The target was a HEAT repeat domain-containing protein from Nitrospirales.

Target sequence: MYIKTDPKNSEGSSRTLLFHQDPDIRLDAALQLGGDTNRIADQRLALEALTTALEDPCSTVQEAVLQSLMRMSVKNG

Starting minibinder: SSSSSSSSSEKKEILKYIIKTIEARIERLEYIIEELKKDDYYYYDTAELIEYLMRRLKRLQRVLRVFKELFKEQQ

The predicted pose of the binder on its target:
Amino acid sequence: MYIKTDPKNSEGSSRTLLFHQDPDIRLDAALQLGGDTNRIADQRLALEALTTALEDPCSTVQEAVLQSLMRMSVKNG
Amino acid sequence: SSSSSSSSSEKKEILKYIIKTIEARIERLEYIIEELKKDDYYYYDTAELIEYLMRRLKRLQRVLRVFKELFKEQQ
């Protein structure tokens, strides 16, 4: 099931990444999840979604997911 | 010279979470693969499914090594 509007928060992006049918939209959601977040709960939600999406069938989504996980785990400078 | 901060401690906790989560997914894939092999019949489509799951497993193992190296470097 897909949410008709993609909220610009970790919850919306996580749902989009895991369930959206369009890999380009999933890719964008993966990149958004790797952005900065101020809330620990949002950070945990993003990490859970990103690690699940490491198994995304689309290789470009997989790569975006990996990049986002690395960004969250390594200081951004 | 750069200095460590509380942000560095938070990044270590993120790395631990990522590593633990990937390890759990690897363990689940290994379990599923072993269960498929136990069915006492090795049909063509079962072999293809096992091969597909093995490719996913290898990908996760490679990713896990990346994060374990990052974790070691931040210890």

All structures and outcomes described here were predicted rather than measured, and real binding may differ.

With the first candidate, Asp39Ser/Val63Lys, the predicted complex weakened greatly. The binder's Val63, on helix 2, had rested against target Leu54 and Leu66, whereas its loop residue Asp39 had no lasting contact. No reliable binding arrangement remained. A charge placed against two leucines was the likelier cause, though the swaps were not separated.

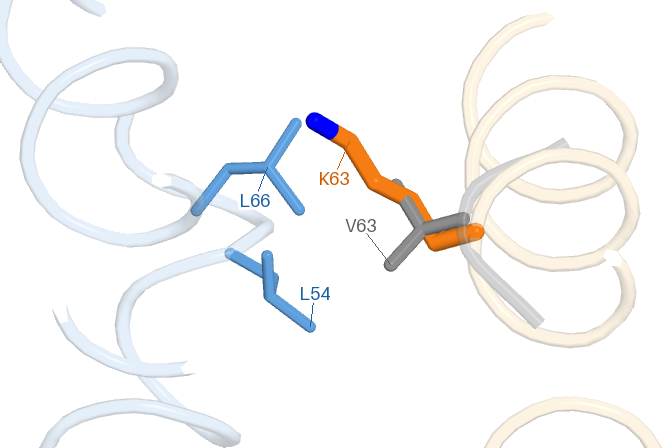
Val63Lys overlaid on the earlier pose near target Leu54 and Leu66, with the old side chain gray, the new one orange and target residues blue. These views use one predicted model apiece and draw its polar contacts as dashes; only those that persist from model to model count as bonds in the text.

Under Thr21Ala, interaction with the target was predicted to be favoured. This helix 1 position lay against target Thr51 both before and after, so the contacts did not explain the gain. Alanine suits a helix better than branched threonine does, which may have helped. This became the best design so far.

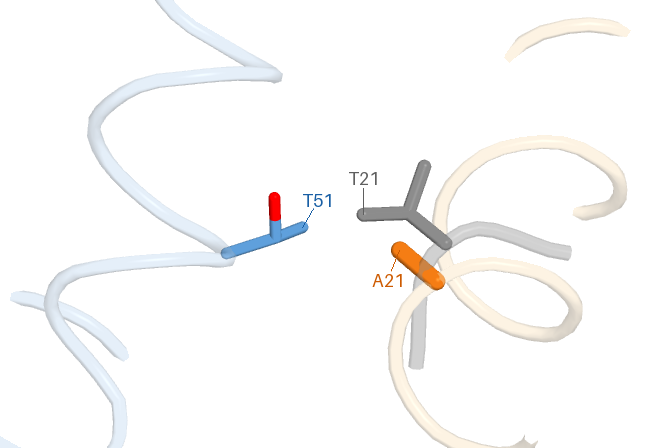
Thr21Ala beside target Thr51.

Arg25Thr/Phe67Tyr was tried next, and modelled binding dropped sharply. The binder's Arg25 had hydrogen-bonded to target Thr52 and the Thr51 backbone and formed a salt bridge with Glu55. Binder Phe67 had nestled against target Leu66, Leu69 and Met70. The candidate could not be placed with confidence, perhaps because threonine lacked arginine's reach and charge, or because tyrosine brought a hydroxyl into a nonpolar patch.

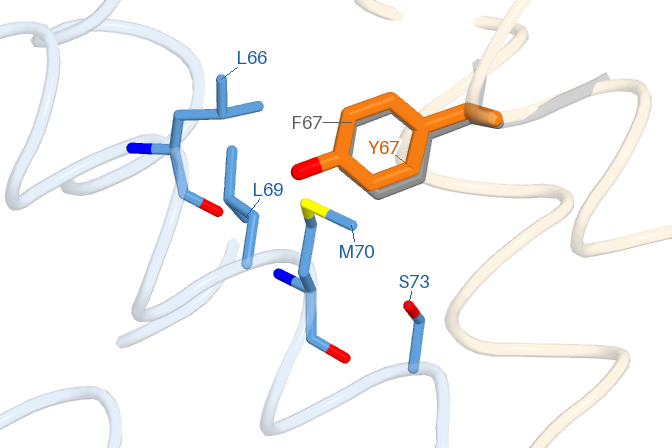
Phe67Tyr overlaid on the earlier pose near target Leu66, Leu69, Met70 and Ser73.

Ser5Asn/Glu10Asn/Lys11Gln was expected to make a tighter binder than the best design so far. Binder position 5 stayed free of the target, while position 10, previously without a partner, now grazed target Gln43. Binder Lys11 had touched target Ser73 and Lys75 and hydrogen-bonded to the Met72 backbone, whereas glutamine bonded to the target's Val74 backbone. No swap could be credited alone, and all three were kept.

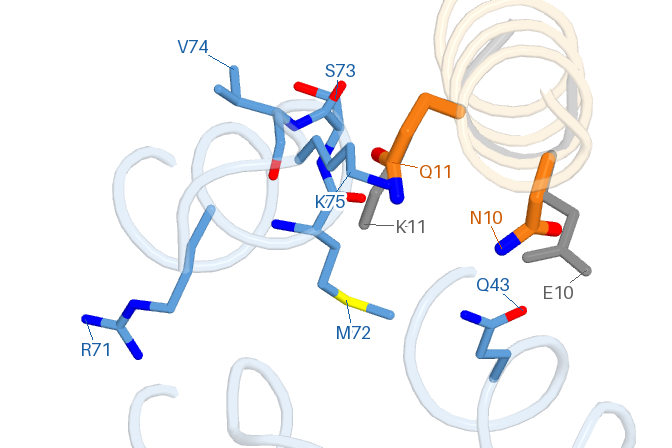
Lys11Gln and Glu10Asn with target Gln43 and Arg71 through Lys75.

The binder carrying Ile14Met/Leu15Asp/Gln74Leu fell far short of the best design so far in predicted binding. Its Ile14 had touched target Gln43, Leu47, Met72 and Ser73. Its Leu15 had also leaned on that serine, whose backbone hydrogen-bonded to binder Gln74. No dependable complex emerged. Replacing nonpolar leucine with charged aspartate was a plausible cause, but so were the other changes.

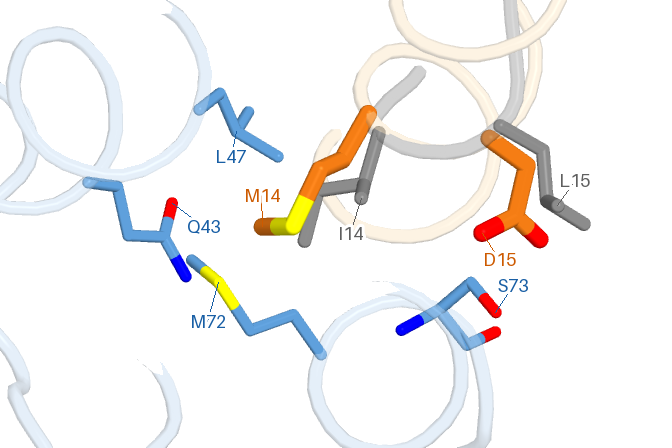
Ile14Met and Leu15Asp overlaid on the earlier pose near target Gln43, Leu47, Met72 and Ser73.

For Leu60Lys/Gln74Trp, the computed outcome was a much looser binder. Binder Leu60 had only brushed target Leu54 and Glu55, and binder Gln74 had bonded to the target's Ser73 backbone. The new contacts were too uncertain to read. Either a charge near the hydrophobic contacts or a bulky ring replacing the amide could have been responsible.

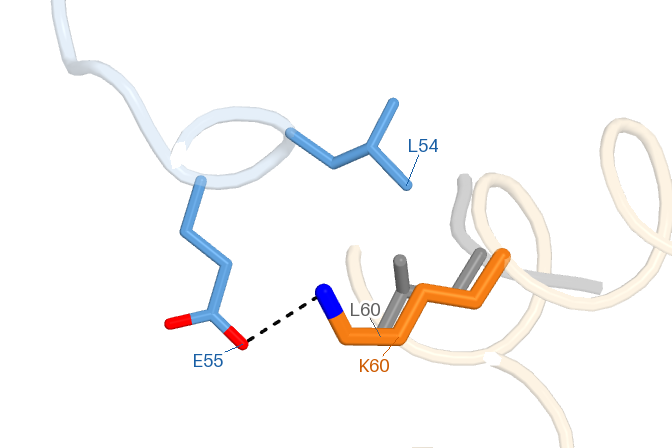
Leu60Lys near target Leu54 and Glu55.

Owing to Tyr17Thr, the modelled complex weakened. The tyrosine on helix 1 had spanned target Leu47 and Glu48, whereas threonine reached only Leu47. The broad ring probably covered surface that a short side chain could not, and tyrosine stayed.

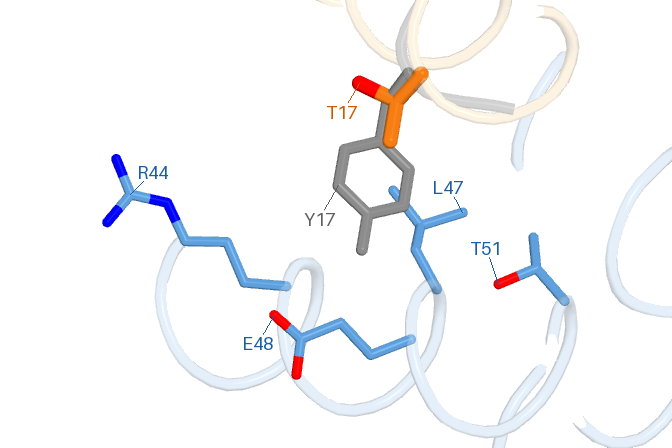
Tyr17Thr with target Arg44, Leu47, Glu48 and Thr51.

Under Ser9Arg/Tyr17Thr, the interaction was predicted to be disfavoured. Binder position 9 had no stable contact with either side chain. This time position 17 lost both target Leu47 and Glu48, and binder Gln11 lost its bond to the target's Val74 backbone. The result again pointed to the value of the ring.

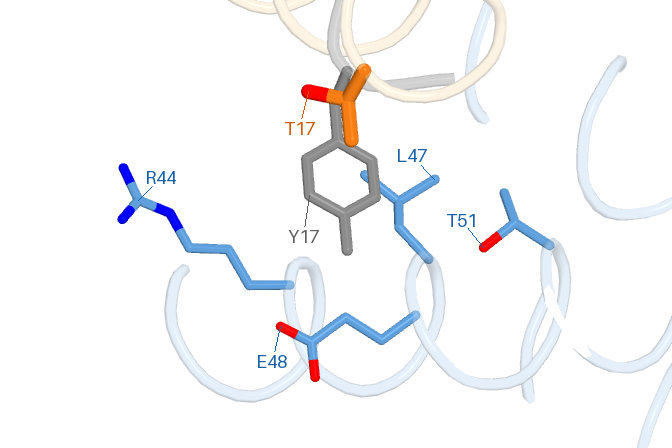
Tyr17Thr in this candidate, near target Arg44, Leu47, Glu48 and Thr51.

When Ser3Leu/Arg56Tyr/Glu73Gly was tried, modelled binding rose. Of these binder positions, only 56, on helix 2, touched the target. Arginine had formed a salt bridge with target Glu55, whereas tyrosine hydrogen-bonded to the target's Leu54 backbone and lay against Gln62. Binder Arg28 took over the salt bridge.

Elsewhere, binder Gln11 traded the target's Val74 backbone for those of Met72 and Ser73, while binder Ile14 and Ile22 lost contact with target Ser73 and Leu54, respectively. Gaining the tyrosine's contacts while keeping the glutamate paired may explain the improvement, although that swap was not isolated. All three were carried forward.

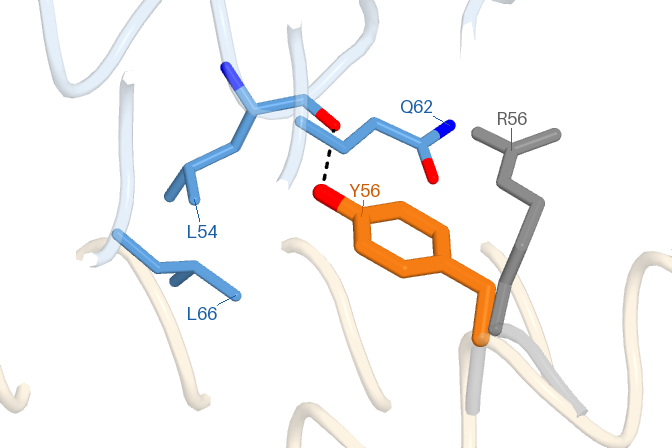
Arg56Tyr near target Leu54, Gln62 and Leu66, with the old binder overlaid on the new pose.

Tyr52Lys/Val63Asp was expected to make the binder far looser. Its Tyr52 had hydrogen-bonded to target Gln62 and the Pro57 backbone, and its Val63 had sat against target Leu66. As in the first candidate, a charge at binder position 63 coincided with the loss of any convincing complex, although this pair alone could not settle the blame.

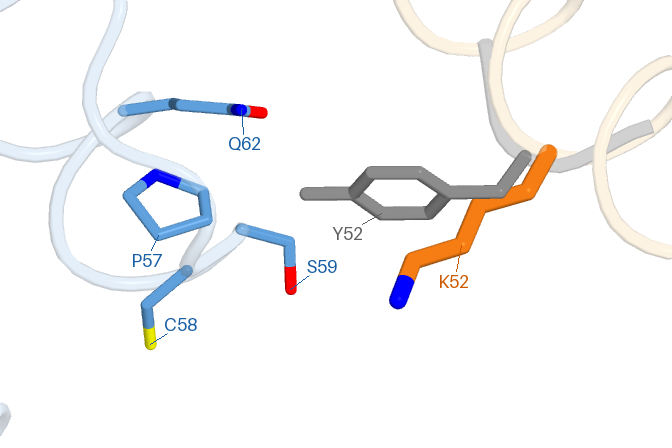
Tyr52Lys overlaid on the earlier pose near target Pro57, Cys58, Ser59 and Gln62.

The binder carrying Val66Phe greatly underperformed the best design so far in predicted binding. Both side chains at this helix 2 position touched target Met70. However, binder Tyr52 lost its bond to the target's Pro57 backbone, and binder Leu60 parted from target Leu66. The larger ring may have nudged the helix away from its partners.

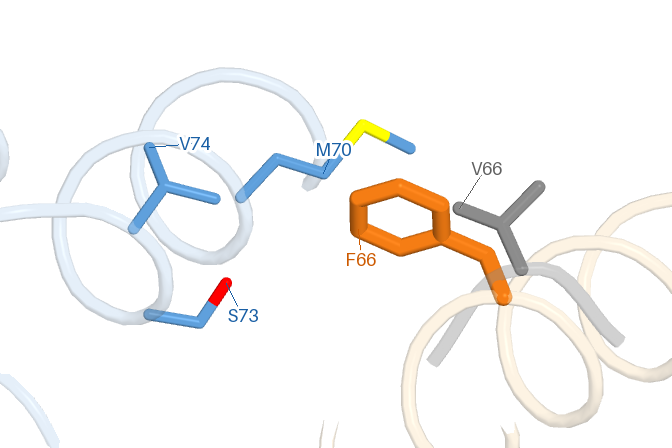
Val66Phe with target Met70, Ser73 and Val74.

For Ser7Thr/Ile18Lys/Arg28Tyr, the prediction was much weaker binding. On helix 1, Ser7 had skimmed target Asn76, Ile18 had fitted against target Leu47 and Leu69, and Arg28 had paired with target Glu55. No trustworthy placement was found. The candidate both charged a hydrophobic contact and removed a salt bridge, and either might have sufficed.

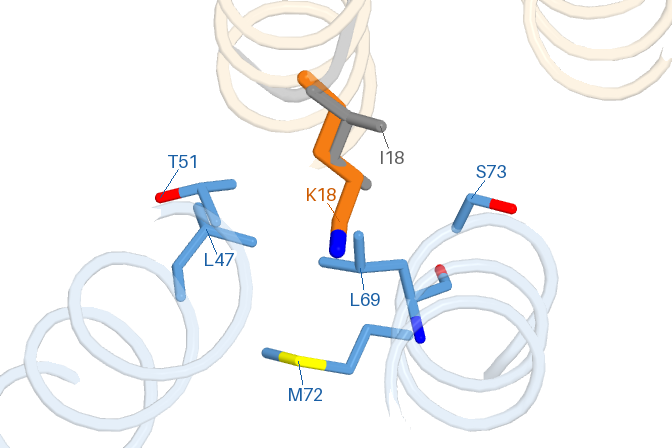
Ile18Lys overlaid on the earlier pose near target Leu47, Thr51, Leu69, Met72 and Ser73.

With Tyr44Lys, the modelled complex stayed about as strong as before. Neither side chain at this helix 2 position engaged the target steadily, which probably explained the tolerance. Binder Gln11 stopped resting against target Ser73 at no evident cost. The swap was not adopted.

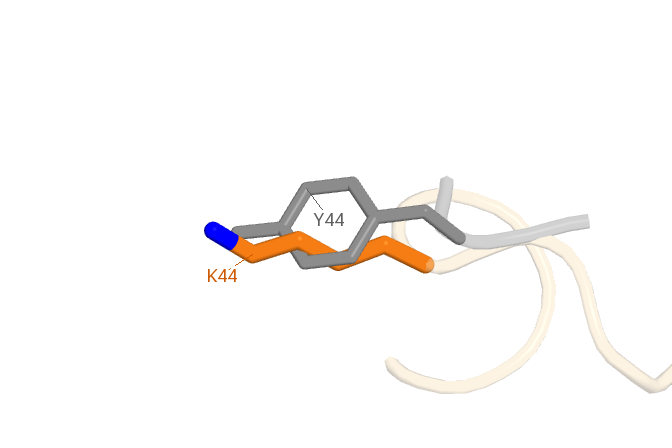
Tyr44Lys, with no target residue near enough to draw.

Under Arg25Asn/Tyr56Leu, the interaction was predicted to be strongly disfavoured. Both original binder residues had hydrogen-bonded to the target's Leu54 backbone, with the arginine also touching target Glu55 and the tyrosine target Gln62. The candidate had no well-defined binding position. Asparagine may have been too short to bond there, and leucine's side chain could form no hydrogen bond.

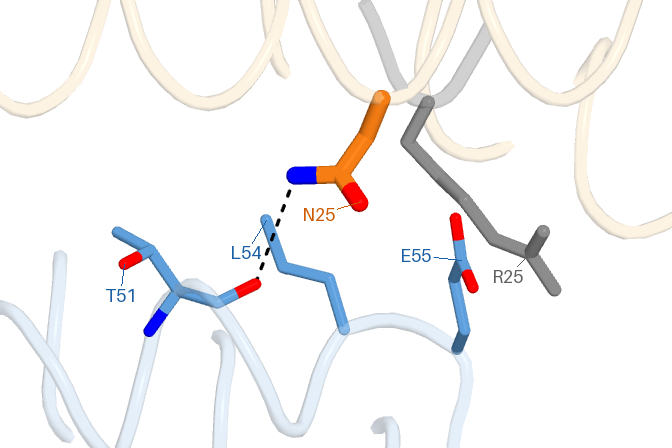
Arg25Asn near target Thr51, Leu54 and Glu55.

Leu15Tyr/Ile18Phe was tried, and computed binding fell steeply. Binder Leu15 had met target Ser73, and binder Ile18 had met target Leu47 and Leu69. With two aromatic rings in their place, no credible complex formed. Crowding was a reasonable explanation, suggesting that shape mattered here as well as hydrophobicity.

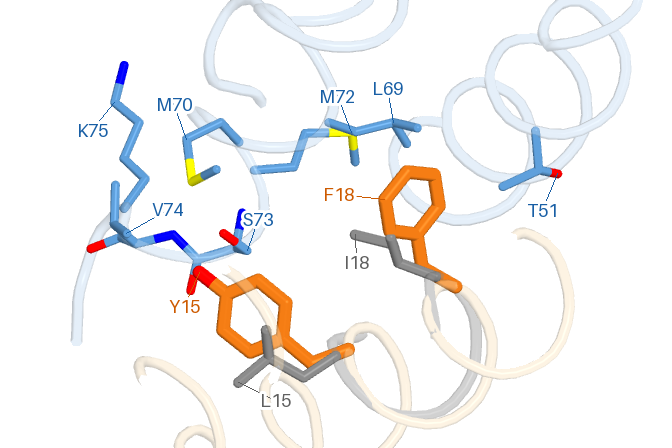
Ile18Phe and Leu15Tyr overlaid on the earlier pose near target Thr51, Leu69, Met70 and Met72 through Lys75.

Glu34Ala/Tyr52Lys was expected to make the binder tighter. Binder position 34 remained off the interface. At position 52, lysine kept tyrosine's bond to the target's Pro57 backbone but lost the one to Gln62, so the contacts offered no clear reason for the gain. Both swaps were kept. Lysine's acceptance here suggested that Val63Asp had driven the earlier loss with Tyr52Lys/Val63Asp.

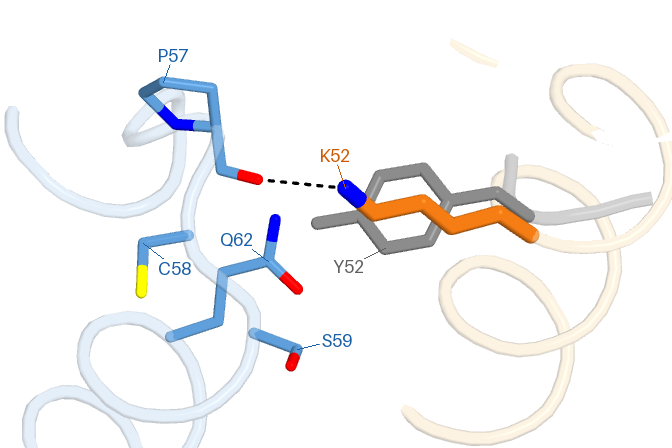
Tyr52Lys with target Pro57, Cys58, Ser59 and Gln62.

The binder carrying Arg25Val/Glu51Ala/Val63Asp lagged far behind the best design so far in modelled binding. Its Glu51 had no regular partner, but its Arg25 had engaged target Leu54 and Glu55, and its Val63 target Leu66. The new interface could not be defined. Losing the arginine and setting a charge beside a leucine were both plausible causes.

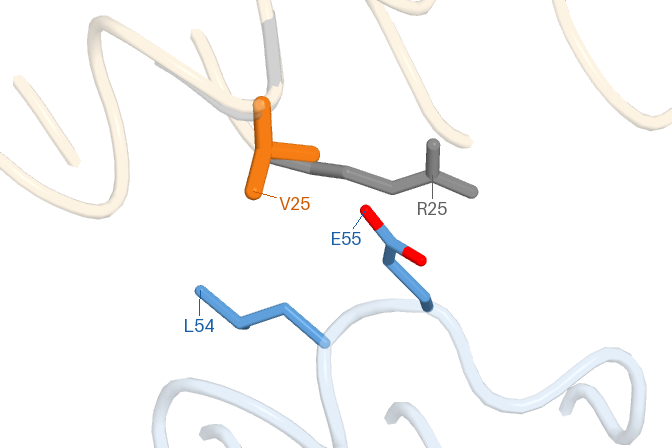
Arg25Val overlaid on the earlier pose near target Leu54 and Glu55.

For Asn10Asp/Leu60Ile/Leu70Asn, the computed outcome was a far looser binder. Binder position 10 exchanged a hydrogen bond to target Gln43 for a faint touch on Ile40, and position 60 moved from target Leu66 to Leu54. Position 70, formerly in light contact with target Met70, Ser73 and Val74, now bonded to the Ser73 backbone.

The whole binder shifted. Despite some new contacts, its Ile14 and Tyr17 lost target Leu47, and its Leu15 lost target Ser73. The new hydrogen bond apparently could not repay the disturbed packing.

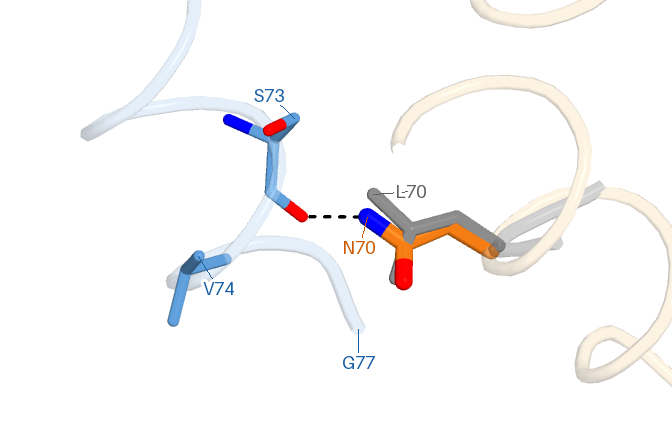
Leu70Asn near target Ser73, Val74 and Gly77, with the old binder overlaid on the new pose.

Owing to Arg25Val alone, the predicted complex weakened greatly. Valine still touched target Glu55 but lost arginine's packing and backbone hydrogen bond with target Leu54, while binder Tyr17 parted from target Glu48. This isolated the arginine's importance and suggested a need for a long hydrogen-bond donor, consistent with the earlier candidates containing threonine or asparagine there.

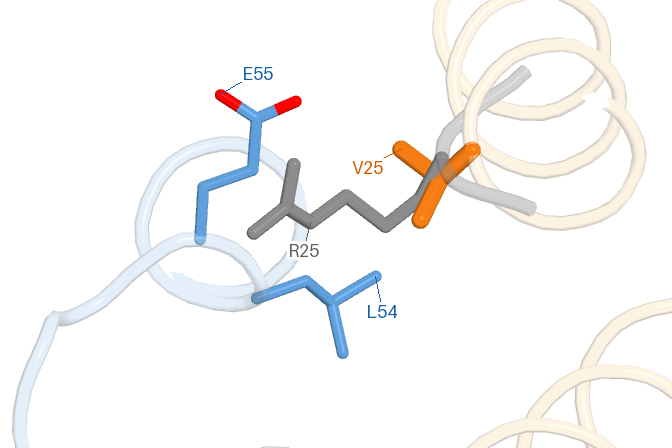
Arg25Val beside target Leu54 and Glu55.

The best design overall carried Ser3Leu/Ser5Asn/Glu10Asn/Lys11Gln/Thr21Ala/Glu34Ala/Tyr52Lys/Arg56Tyr/Glu73Gly. It was predicted to bind far better than the start, with a confidently modelled interface.

Final sequence: SSLSNSSSSNQKEILKYIIKAIEARIERLEYIIAELKKDDYYYYDTAELIEKLMRYLKRLQRVLRVFKELFKGQQ

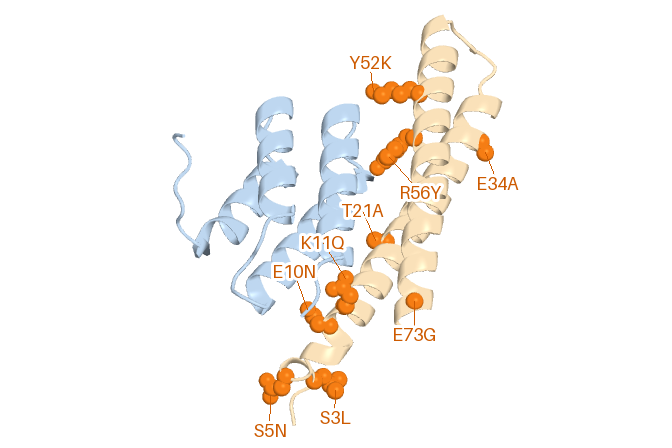
The whole final complex, with the target pale blue, the binder pale orange and side chains that differ from the start as orange spheres.

The predictions favoured a closely fitted nonpolar centre spread over two binder helices. On helix 1, Ile14, Tyr17 and Ile18 covered target Leu47, with the ring preferred to threonine at 17, while Leu15 met target Ser73 and small Ala21 faced target Thr51. On helix 2, Leu60 and Val63 met target Leu66, and Val66 and Phe67 covered the patch around target Met70.

Around that centre, they favoured polar side chains able to reach the target's backbone: binder Gln11 to target Met72, Ser73 and Lys75, binder Arg25 and Tyr56 to target Leu54, and binder Lys52 to target Pro57. Binder Asn10 bonded to target Gln43, and binder Arg28 and Arg59 supplied positive partners for target Glu55 and Glu63.

The clearest things to avoid in the binder, each shown by a single swap, were shortening Arg25 or Tyr17 and enlarging Val66 to phenylalanine. Combined swaps also argued, less directly, against charges at positions 15, 18, 60 and especially 63, and against aromatic bulk at 15 and 18.